The target is a DUF1572 domain-containing protein from Nonlabens dokdonensis.

Target sequence: MKSQILAQRYDDVIFNGKHIANTNYHAFLQEIDYETAISRDLHVNSIAQLTRHVHYYINGVAQALQTGHLKIKDAHSFDFEPIQNETEWNYIKKIFFKDASTLSKLIKETPEFKLALPFIDEKYGSLERNINMMVEHCYYHLGQMVLLSKIIN

Starting minibinder: SKEEVLRAAQNLVYFMKRMQEYADEGFFDSFFGETLEEAKSTIKLALKYLGIEDYDFSDDDLVFDLEE

Folding the sequences together gives this model.
Amino acid sequence: MKSQILAQRYDDVIFNGKHIANTNYHAFLQEIDYETAISRDLHVNSIAQLTRHVHYYINGVAQALQTGHLKIKDAHSFDFEPIQNETEWNYIKKIFFKDASTLSKLIKETPEFKLALPFIDEKYGSLERNINMMVEHCYYHLGQMVLLSKIIN
Amino acid sequence: SKEEVLRAAQNLVYFMKRMQEYADEGFFDSFFGETLEEAKSTIKLALKYLGIEDYDFSDDDLVFDLEE
Repeated sequence: MKSQILAQRYDDVIFNGKHIANTNYHAFLQEIDYETAISRDLHVNSIAQLTRHVHYYINGVAQALQTGHLKIKDAHSFDFEPIQNETEWNYIKKIFFKDASTLSKLIKETPEFKLALPFIDEKYGSLERNINMMVEHCYYHLGQMVLLSKIIN
Repeated sequence: SKEEVLRAAQNLVYFMKRMQEYADEGFFDSFFGETLEEAKSTIKLALKYLGIEDYDFSDDDLVFDLEE
């Protein structure tokens, strides 16, 4: 039951919820075109860069749940070639939600006893803690993206 | 609108505080610090947009100094 509660918290930020952030990734990114997504100030990443950054961690956690190995590195979390057109932006959004759906299923399917076990290494804490951190990381960057979308114009 | 920008900035500060509560350990800790400085920069841009120099997000709600 805890795994289903965690998956619901995750689904709320990505797909369905509005109470905490007044939006979610699905509703928000549908409204963001290529030009808005690549717009940036020198001091901050663009919405596109942040989307790929969040996707990097979603995919990394999904792979860790599937394989038992965490292959992502923080130093590489923004190592992406610039996107050049609307088609590439739409593809990034498509893979974001495909991989986000995969992680939702993996969280839902996680046996209750595994939630208390270490995520990869004891220094990272429990799996439950890291799923909650993933959800908070998603909210944090959604808040950043929403703010950027309102000041870029 | 300015009201929408202020609300979005308040939400970001709230999410930054939540991330800080989780940032003691775990694989997110090292990159959270880097993105935190960027989020502070984003908030500073919003305050500049609003024409606000001294908006108080409450000292109890914010664990980092926006003026650094």

All structures and outcomes here come from computational prediction, and none has been measured in the lab.

## Round 1

The binder takes two substitutions, R18L in helix 1 and E38K in helix 2. Arg18 forms a salt bridge with target Glu136, while Glu38 rests against target Val44 and hydrogen-bonds to Asn45.

The pair is predicted to impair binding, so the starting design remains the baseline. Leu18 still touches Glu136 but cannot pair with its charge, and Lys38 only grazes the Asn45 loop. Either lost polar interaction could be responsible.

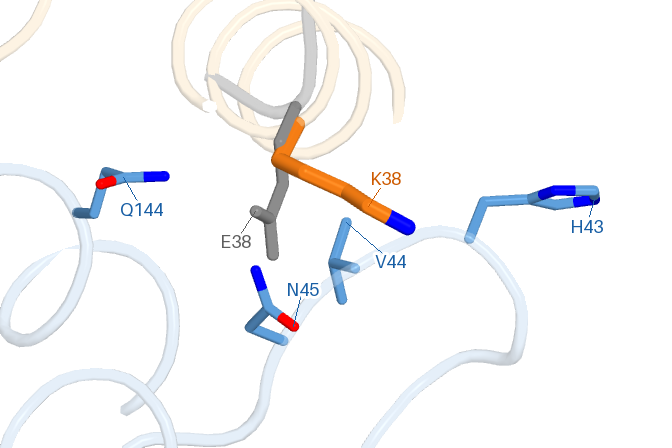
E38K beside target His43, Val44, Asn45 and Gln144, with the old side chain in gray, the new one in orange and target residues in blue. Throughout, dashed lines are the polar contacts of just the one model drawn; only those that persist from model to model count as bonds in the text.

## Round 2

Y14R and M16L both fall in helix 1, where Tyr14 brushes target Ile20 and Met16 lies against Tyr140.

The predicted effect is neutral, and the baseline is unchanged. Arg14 hydrogen-bonds to the Ile20 backbone, and Leu16 keeps the Tyr140 contact, suggesting that another hydrophobic side chain can serve there. Helix 2 trades some contacts for new ones with target Gln144.

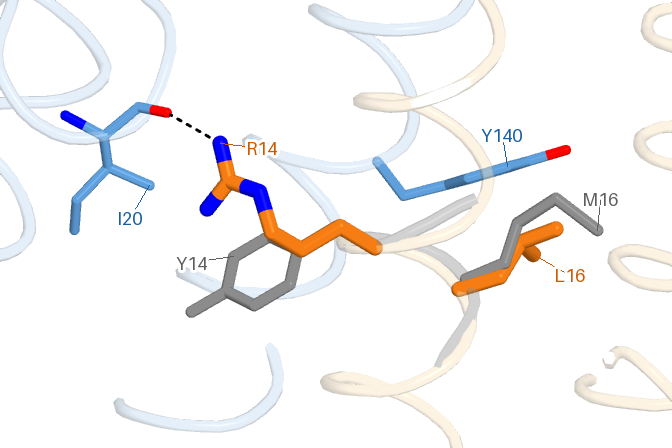
M16L and Y14R with target Ile20 and Tyr140.

## Round 3

This round combines Y22T, E25I, F31S and E38A. In helix 1, Tyr22 covers target Asn132, Met133 and Glu136, and Glu25 skims Lys123 and Arg129. Phe31, in the following loop, meets target Asp74, and Glu38 bonds to Asn45.

By the model, this variant is less likely to bind, and it is dropped. Thr22 reaches only Glu136, and Ala38 loses the Asn45 bonds. New backbone hydrogen bonds, from Ile25 to Arg129 and Ser31 to Asp74, apparently do not compensate.

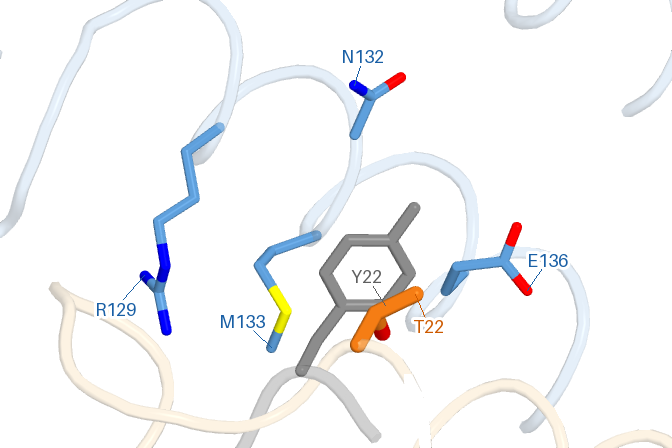
Y22T with target Arg129, Asn132, Met133 and Glu136.

## Round 4

F31Q replaces the loop residue touching target Asp74, and A46W replaces a helix 2 alanine set against Leu147.

The combination is predicted to be deleterious and is not kept. Gln31 has no lasting contact. Trp46 spreads over target Leu42, Val44, Gln144, Leu147, Leu148 and Ile151, but the binder repositions and helix 1 loses some contacts. The large ring may displace the binder even though its chemistry suits this hydrophobic patch.

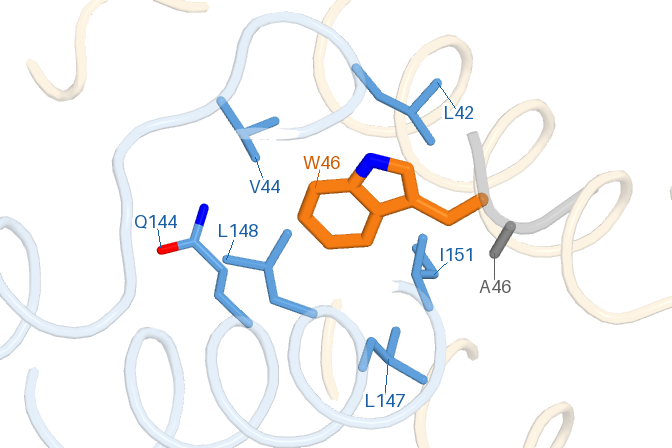
A46W among target Leu42, Val44, Gln144, Leu147, Leu148 and Ile151.

## Round 5

The substitutions are Y22R, D24R, L36M and E38V. Tyr22 lies over target Met133 and its neighbours, and Asp24 is off the interface. In helix 2, the Leu36 backbone bonds to target Tyr140 and Glu38 to Asn45.

Predicted binding suffers, and the baseline stands. Arg22 gains a salt bridge with Glu136 but sits near target Arg9, while Arg24 approaches target Arg129. Charge repulsion may contribute, as may the loss of the hydrogen bonds at positions 36 and 38.

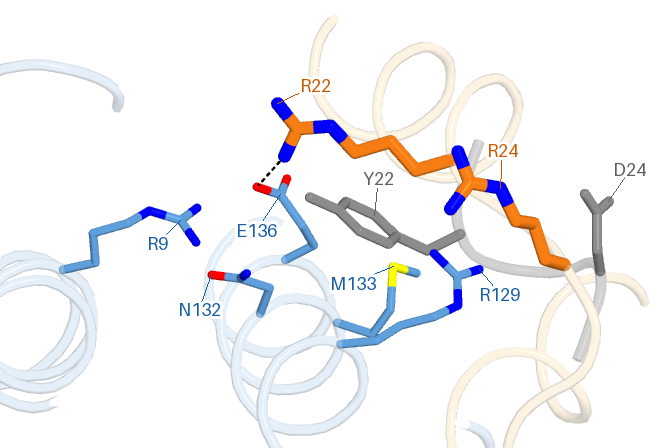
Y22R and D24R with target Arg9, Arg129, Asn132, Met133 and Glu136.

## Round 6

R18K alters the salt-bridge partner of target Glu136. G26L adds a side chain to a loop glycine that lightly touches target Tyr124, Asn130 and Met133.

The model makes this design less likely to bind, so it is set aside. Leu26 meets Met133, but Lys18 hardly reaches Glu136. Positive charge alone may not replace arginine's longer, forked side chain, though losing glycine's flexibility could also matter.

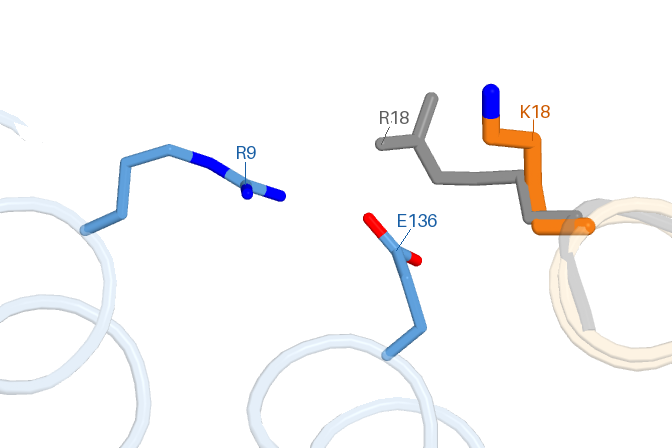
R18K with target Arg9 and Glu136.

## Round 7

A9Y changes a helix 1 alanine facing target Leu147, and E38H changes the hydrogen-bond partner of Asn45.

Together they are predicted to impair binding severely and are discarded. The model cannot place the binder reliably, so contacts offer no explanation. Crowding by tyrosine in an alanine-sized space is one possibility.

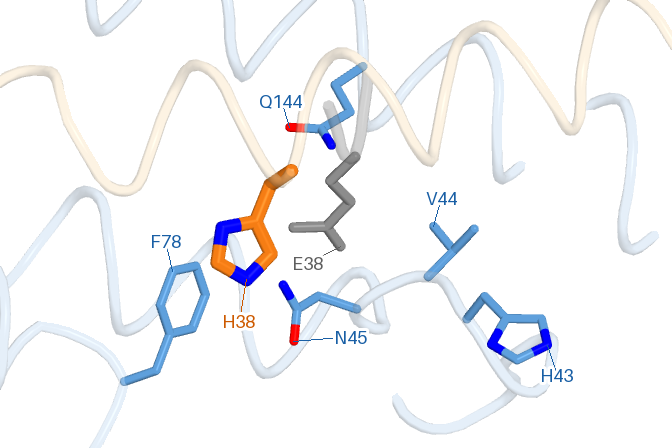
E38H with target His43, Val44, Asn45, Phe78 and Gln144.

## Round 8

F28Y adds a hydroxyl to a loop ring touching target Tyr57, Met133 and Met134. Y49K replaces a helix 2 residue that grazes Ile151.

The pair is predicted to improve binding and becomes the baseline. Lys49 hydrogen-bonds to the backbone of Ile151, plausibly securing this edge of the interface. Tyr28 keeps only the Met133 contact, so the contacts show no clear benefit from that change.

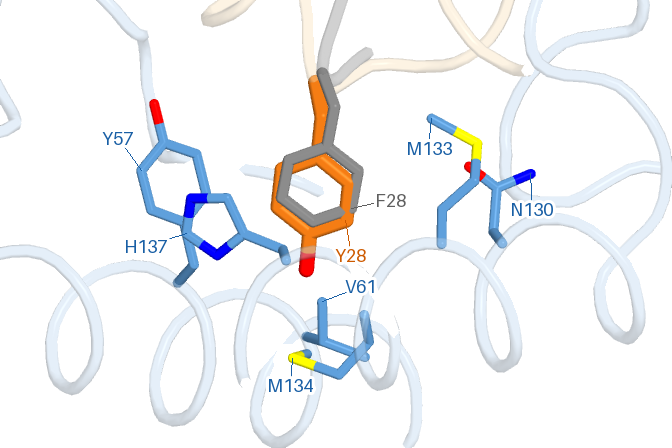
F28Y with target Tyr57, Val61, Asn130, Met133, Met134 and His137.

## Round 9

Y28F, L36E, L45M and F64L come together. Tyr28 touches target Met133, the Leu36 backbone bonds to Tyr140, and Leu45 in helix 2 meets Asp41 and Ile151. Phe64, in the binder's tail, is off the interface.

This variant is much less likely to bind, by the model, and the baseline holds. Phe28 moves to target Tyr57 and Asp74, Met45 adds Val44, and neither Glu36 nor Leu64 engages the target. Binder Asp29 ends up near Asp74 and helix 1 loses contacts, so repulsion and altered seating may both contribute.

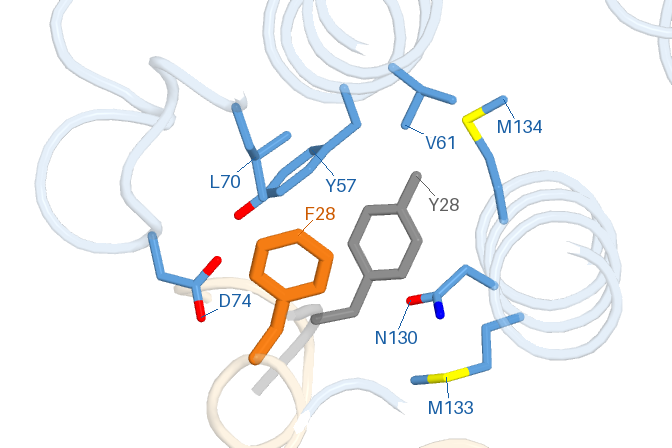
Y28F with target Tyr57, Val61, Leu70, Asp74, Asn130, Met133 and Met134.

## Round 10

The substitutions are L12S, G26E, T35F and K49W. Leu12 in helix 1 sits against target Tyr140, Gly143 and Gln144, while Gly26 makes no stable contact. Thr35 in helix 2 touches target Phe78, Tyr140 and His141, and Lys49 bonds to Ile151.

The set is predicted to be strongly deleterious and is dropped. Ser12 barely reaches leucine's former partners, and Glu26 only brushes target Lys123. Phe35 lies against His137, Tyr140 and His141 and Trp49 against Ile151, but both positions lose hydrogen bonds. Removing Leu12's central hydrophobic contact is a plausible cost.

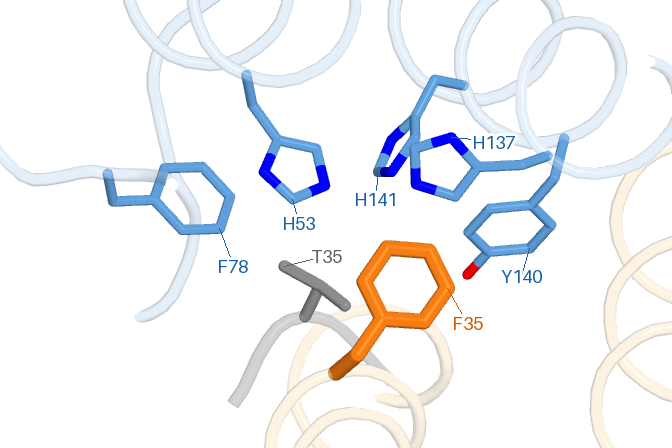
T35F with target His53, Phe78, His137, Tyr140 and His141.

## Round 11

A8M and M19G both alter helix 1. Ala8 faces target Leu147 and Lys150, and Met19 spans Glu136, His137 and Tyr140.

Predicted binding falls sharply, leaving the baseline in place. Met8 reaches target Ala21, Gly143, Val146 and Leu147, Gly19 loses contact, and the binder settles differently. Added bulk at one spot and a gap at another may unseat the helix, which glycine can also destabilize.

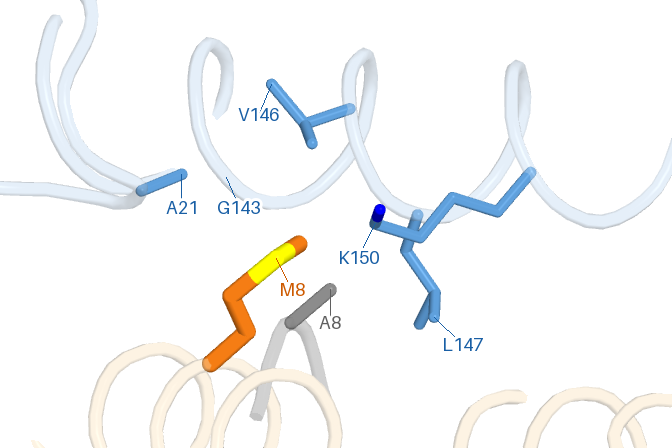
A8M with target Ala21, Gly143, Val146, Leu147 and Lys150.

## Round 12

This round makes E4Y, E21D, E38N and L45M. In helix 1, Glu4 forms a salt bridge with target Lys150, and Glu21 is off the interface. Glu38 bonds to target Asn45, and Leu45 touches Asp41 and Ile151.

The model predicts greatly impaired binding, and nothing carries forward. Tyr4 touches target Ala21, Val146 and Lys150 but gives up the salt bridge. Asn38 keeps the bond to the Asn45 backbone and exchanges the side-chain bond for one to Gln144. Met45 adds Val44, and Asp21 stays clear. The lost charge pair and lost contacts at binder Ala8 and Ala9 may outweigh these additions.

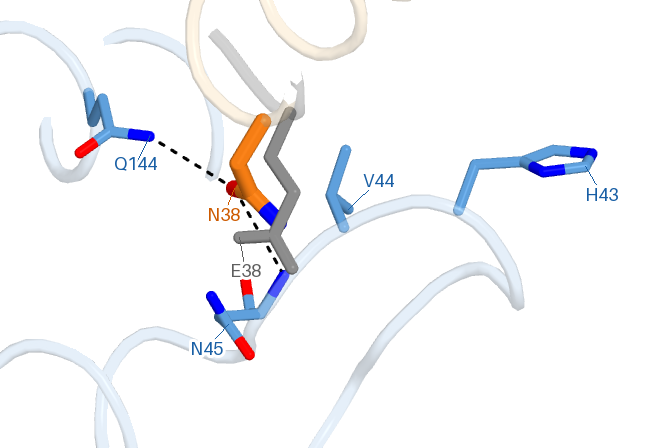
E38N with target His43, Val44, Asn45 and Gln144.

## Round 13

N11W, L12N and R18N fall in helix 1, and S41L in helix 2. Asn11 skims target Ile20 and Ala21, Leu12 meets Tyr140, Gly143 and Gln144, Arg18 pairs with Glu136, and Ser41 grazes Val44.

The result is less likely to bind, by the model, and is not adopted. Trp11 gains contact with Ile20, and Leu41 with His43 and Val44. However, Asn12 puts a polar group in leucine's place, and Asn18 reduces the salt bridge to a hydrogen bond, both plausible costs.

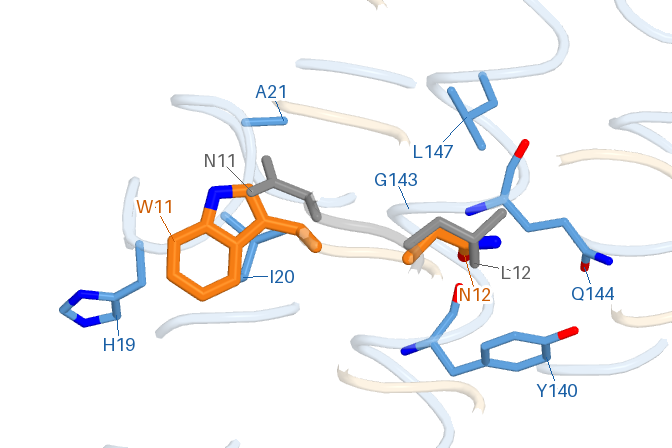
L12N and N11W with target His19, Ile20, Ala21, Tyr140, Gly143, Gln144 and Leu147.

## Round 14

F15W changes the helix 1 ring that touches target Ile20, Ala21, Tyr139, Tyr140 and Gly143. T35S trims a residue contacting Phe78, Tyr140 and His141.

The pair is predicted to be beneficial and becomes the baseline. Trp15 spans Ile20, Glu136, Tyr139 and Tyr140, while Ser35 only brushes Tyr140. Nearby, binder Phe31 gains contact with target Leu70, and Phe32 with Tyr57 and Asp74. The broader ring, the rearrangement around these residues, or both may account for the gain.

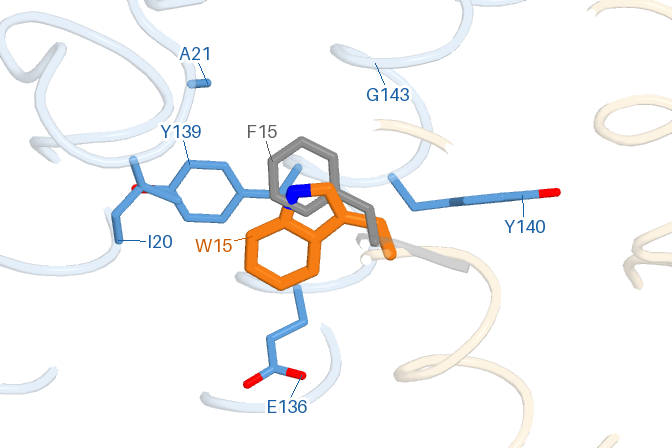
F15W with target Ile20, Ala21, Glu136, Tyr139, Tyr140 and Gly143.

## Round 15

W15L replaces the ring lying across target Ile20, Glu136, Tyr139 and Tyr140. E34K reverses the charge of a helix 2 residue that hydrogen-bonds to target His53, His137 and His141.

These are predicted to be highly deleterious, so the baseline stays. Leu15 loses Glu136, and Lys34 leaves the histidines altogether. Leucine may cover this aromatic patch less well, but its effect cannot be separated from the lost hydrogen bonds.

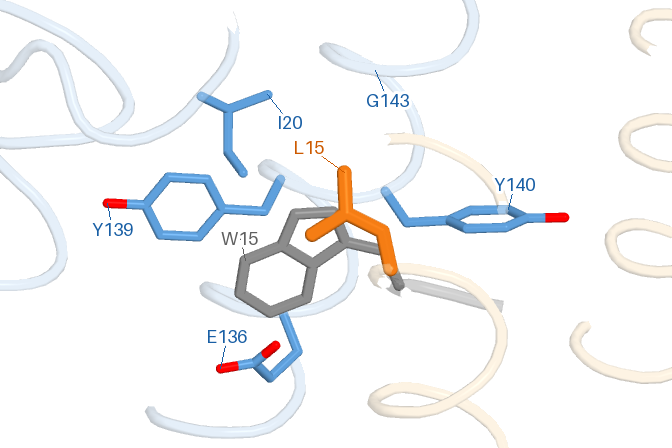
W15L with target Ile20, Glu136, Tyr139, Tyr140 and Gly143.

## Round 16

The substitutions are F31E, F32M, A39S and F64I. Phe31 touches target Val61 and Leu70. In helix 2, Phe32 meets target Tyr57, Met133, Met134 and His137 and bonds to Asp74 through its backbone, while Ala39 faces Tyr140. Phe64 is away from the target.

The model predicts improved binding, and all four are kept. Met32 lies against Tyr140, and Ser39 hydrogen-bonds to Tyr140 and Gln144. Glu31 touches Asp74 despite their like charges, and Ile64 stays clear. Closer engagement of Tyr140 may explain the gain, although no substitution is tested alone.

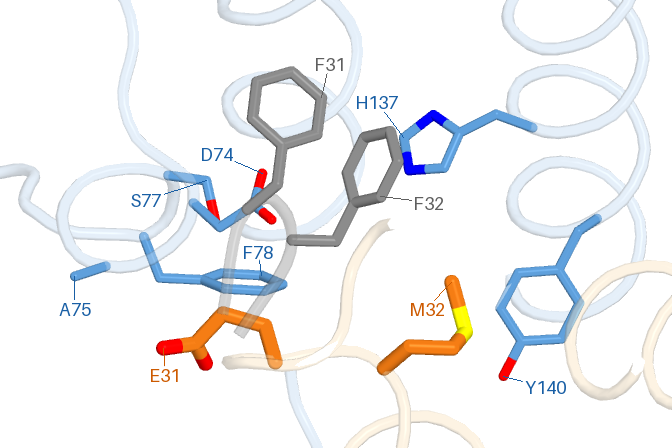
F31E and F32M, with the old binder laid onto the new pose, beside target Asp74, Ala75, Ser77, Phe78, His137 and Tyr140.

## What the predictions favor

The best design comes from round 16 and carries F15W, F28Y, F31E, F32M, T35S, A39S, Y49K and F64I. Its interface is modelled with confidence, and it is predicted to be far more likely to bind than the starting design.

Final minibinder: SKEEVLRAAQNLVYWMKRMQEYADEGFYDSEMGESLEESKSTIKLALKKLGIEDYDFSDDDLVIDLEE

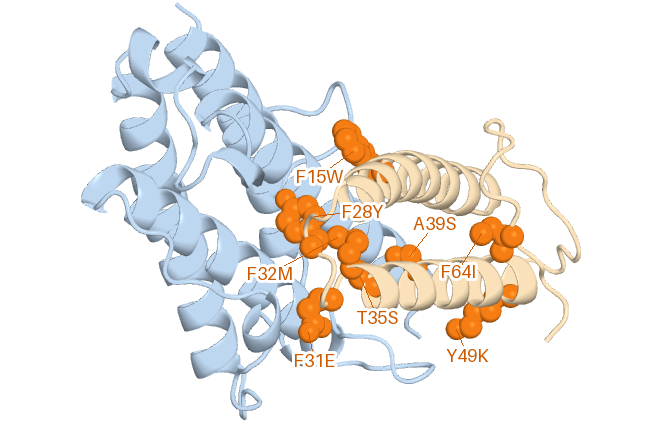
The final complex, with the target in pale blue, the binder in pale orange and side chains that differ from the start as orange spheres.

Every round changes several residues, so preferences at single positions are inferences. The predictions favor enclosing target Tyr140 with hydrophobic side chains at binder positions 12, 16, 19, 32 and 36, and a broad aromatic ring at 15. Small polar residues at 35 and 39 supply hydrogen bonds to Tyr140 and Gln144. Target Leu147 suits alanines at binder positions 8, 9 and 46, and Met133 suits aromatic rings at 22, 27 and 28.

Around this core, the favored polar pairings are binder Glu4 with target Lys150, Arg18 with Glu136, Glu25 with Arg129, Glu38 with Asn45, and Lys49 with the Ile151 backbone.

The predictions argue against enlarging the alanines facing Leu147, making Leu12 polar, shrinking Trp15, Met19 or Tyr22, replacing Arg18 or Glu38, and bringing positive charge near target Arg9 or Arg129. Extra contacts from a bulky side chain do not help in these models when they come with a displaced helix 1.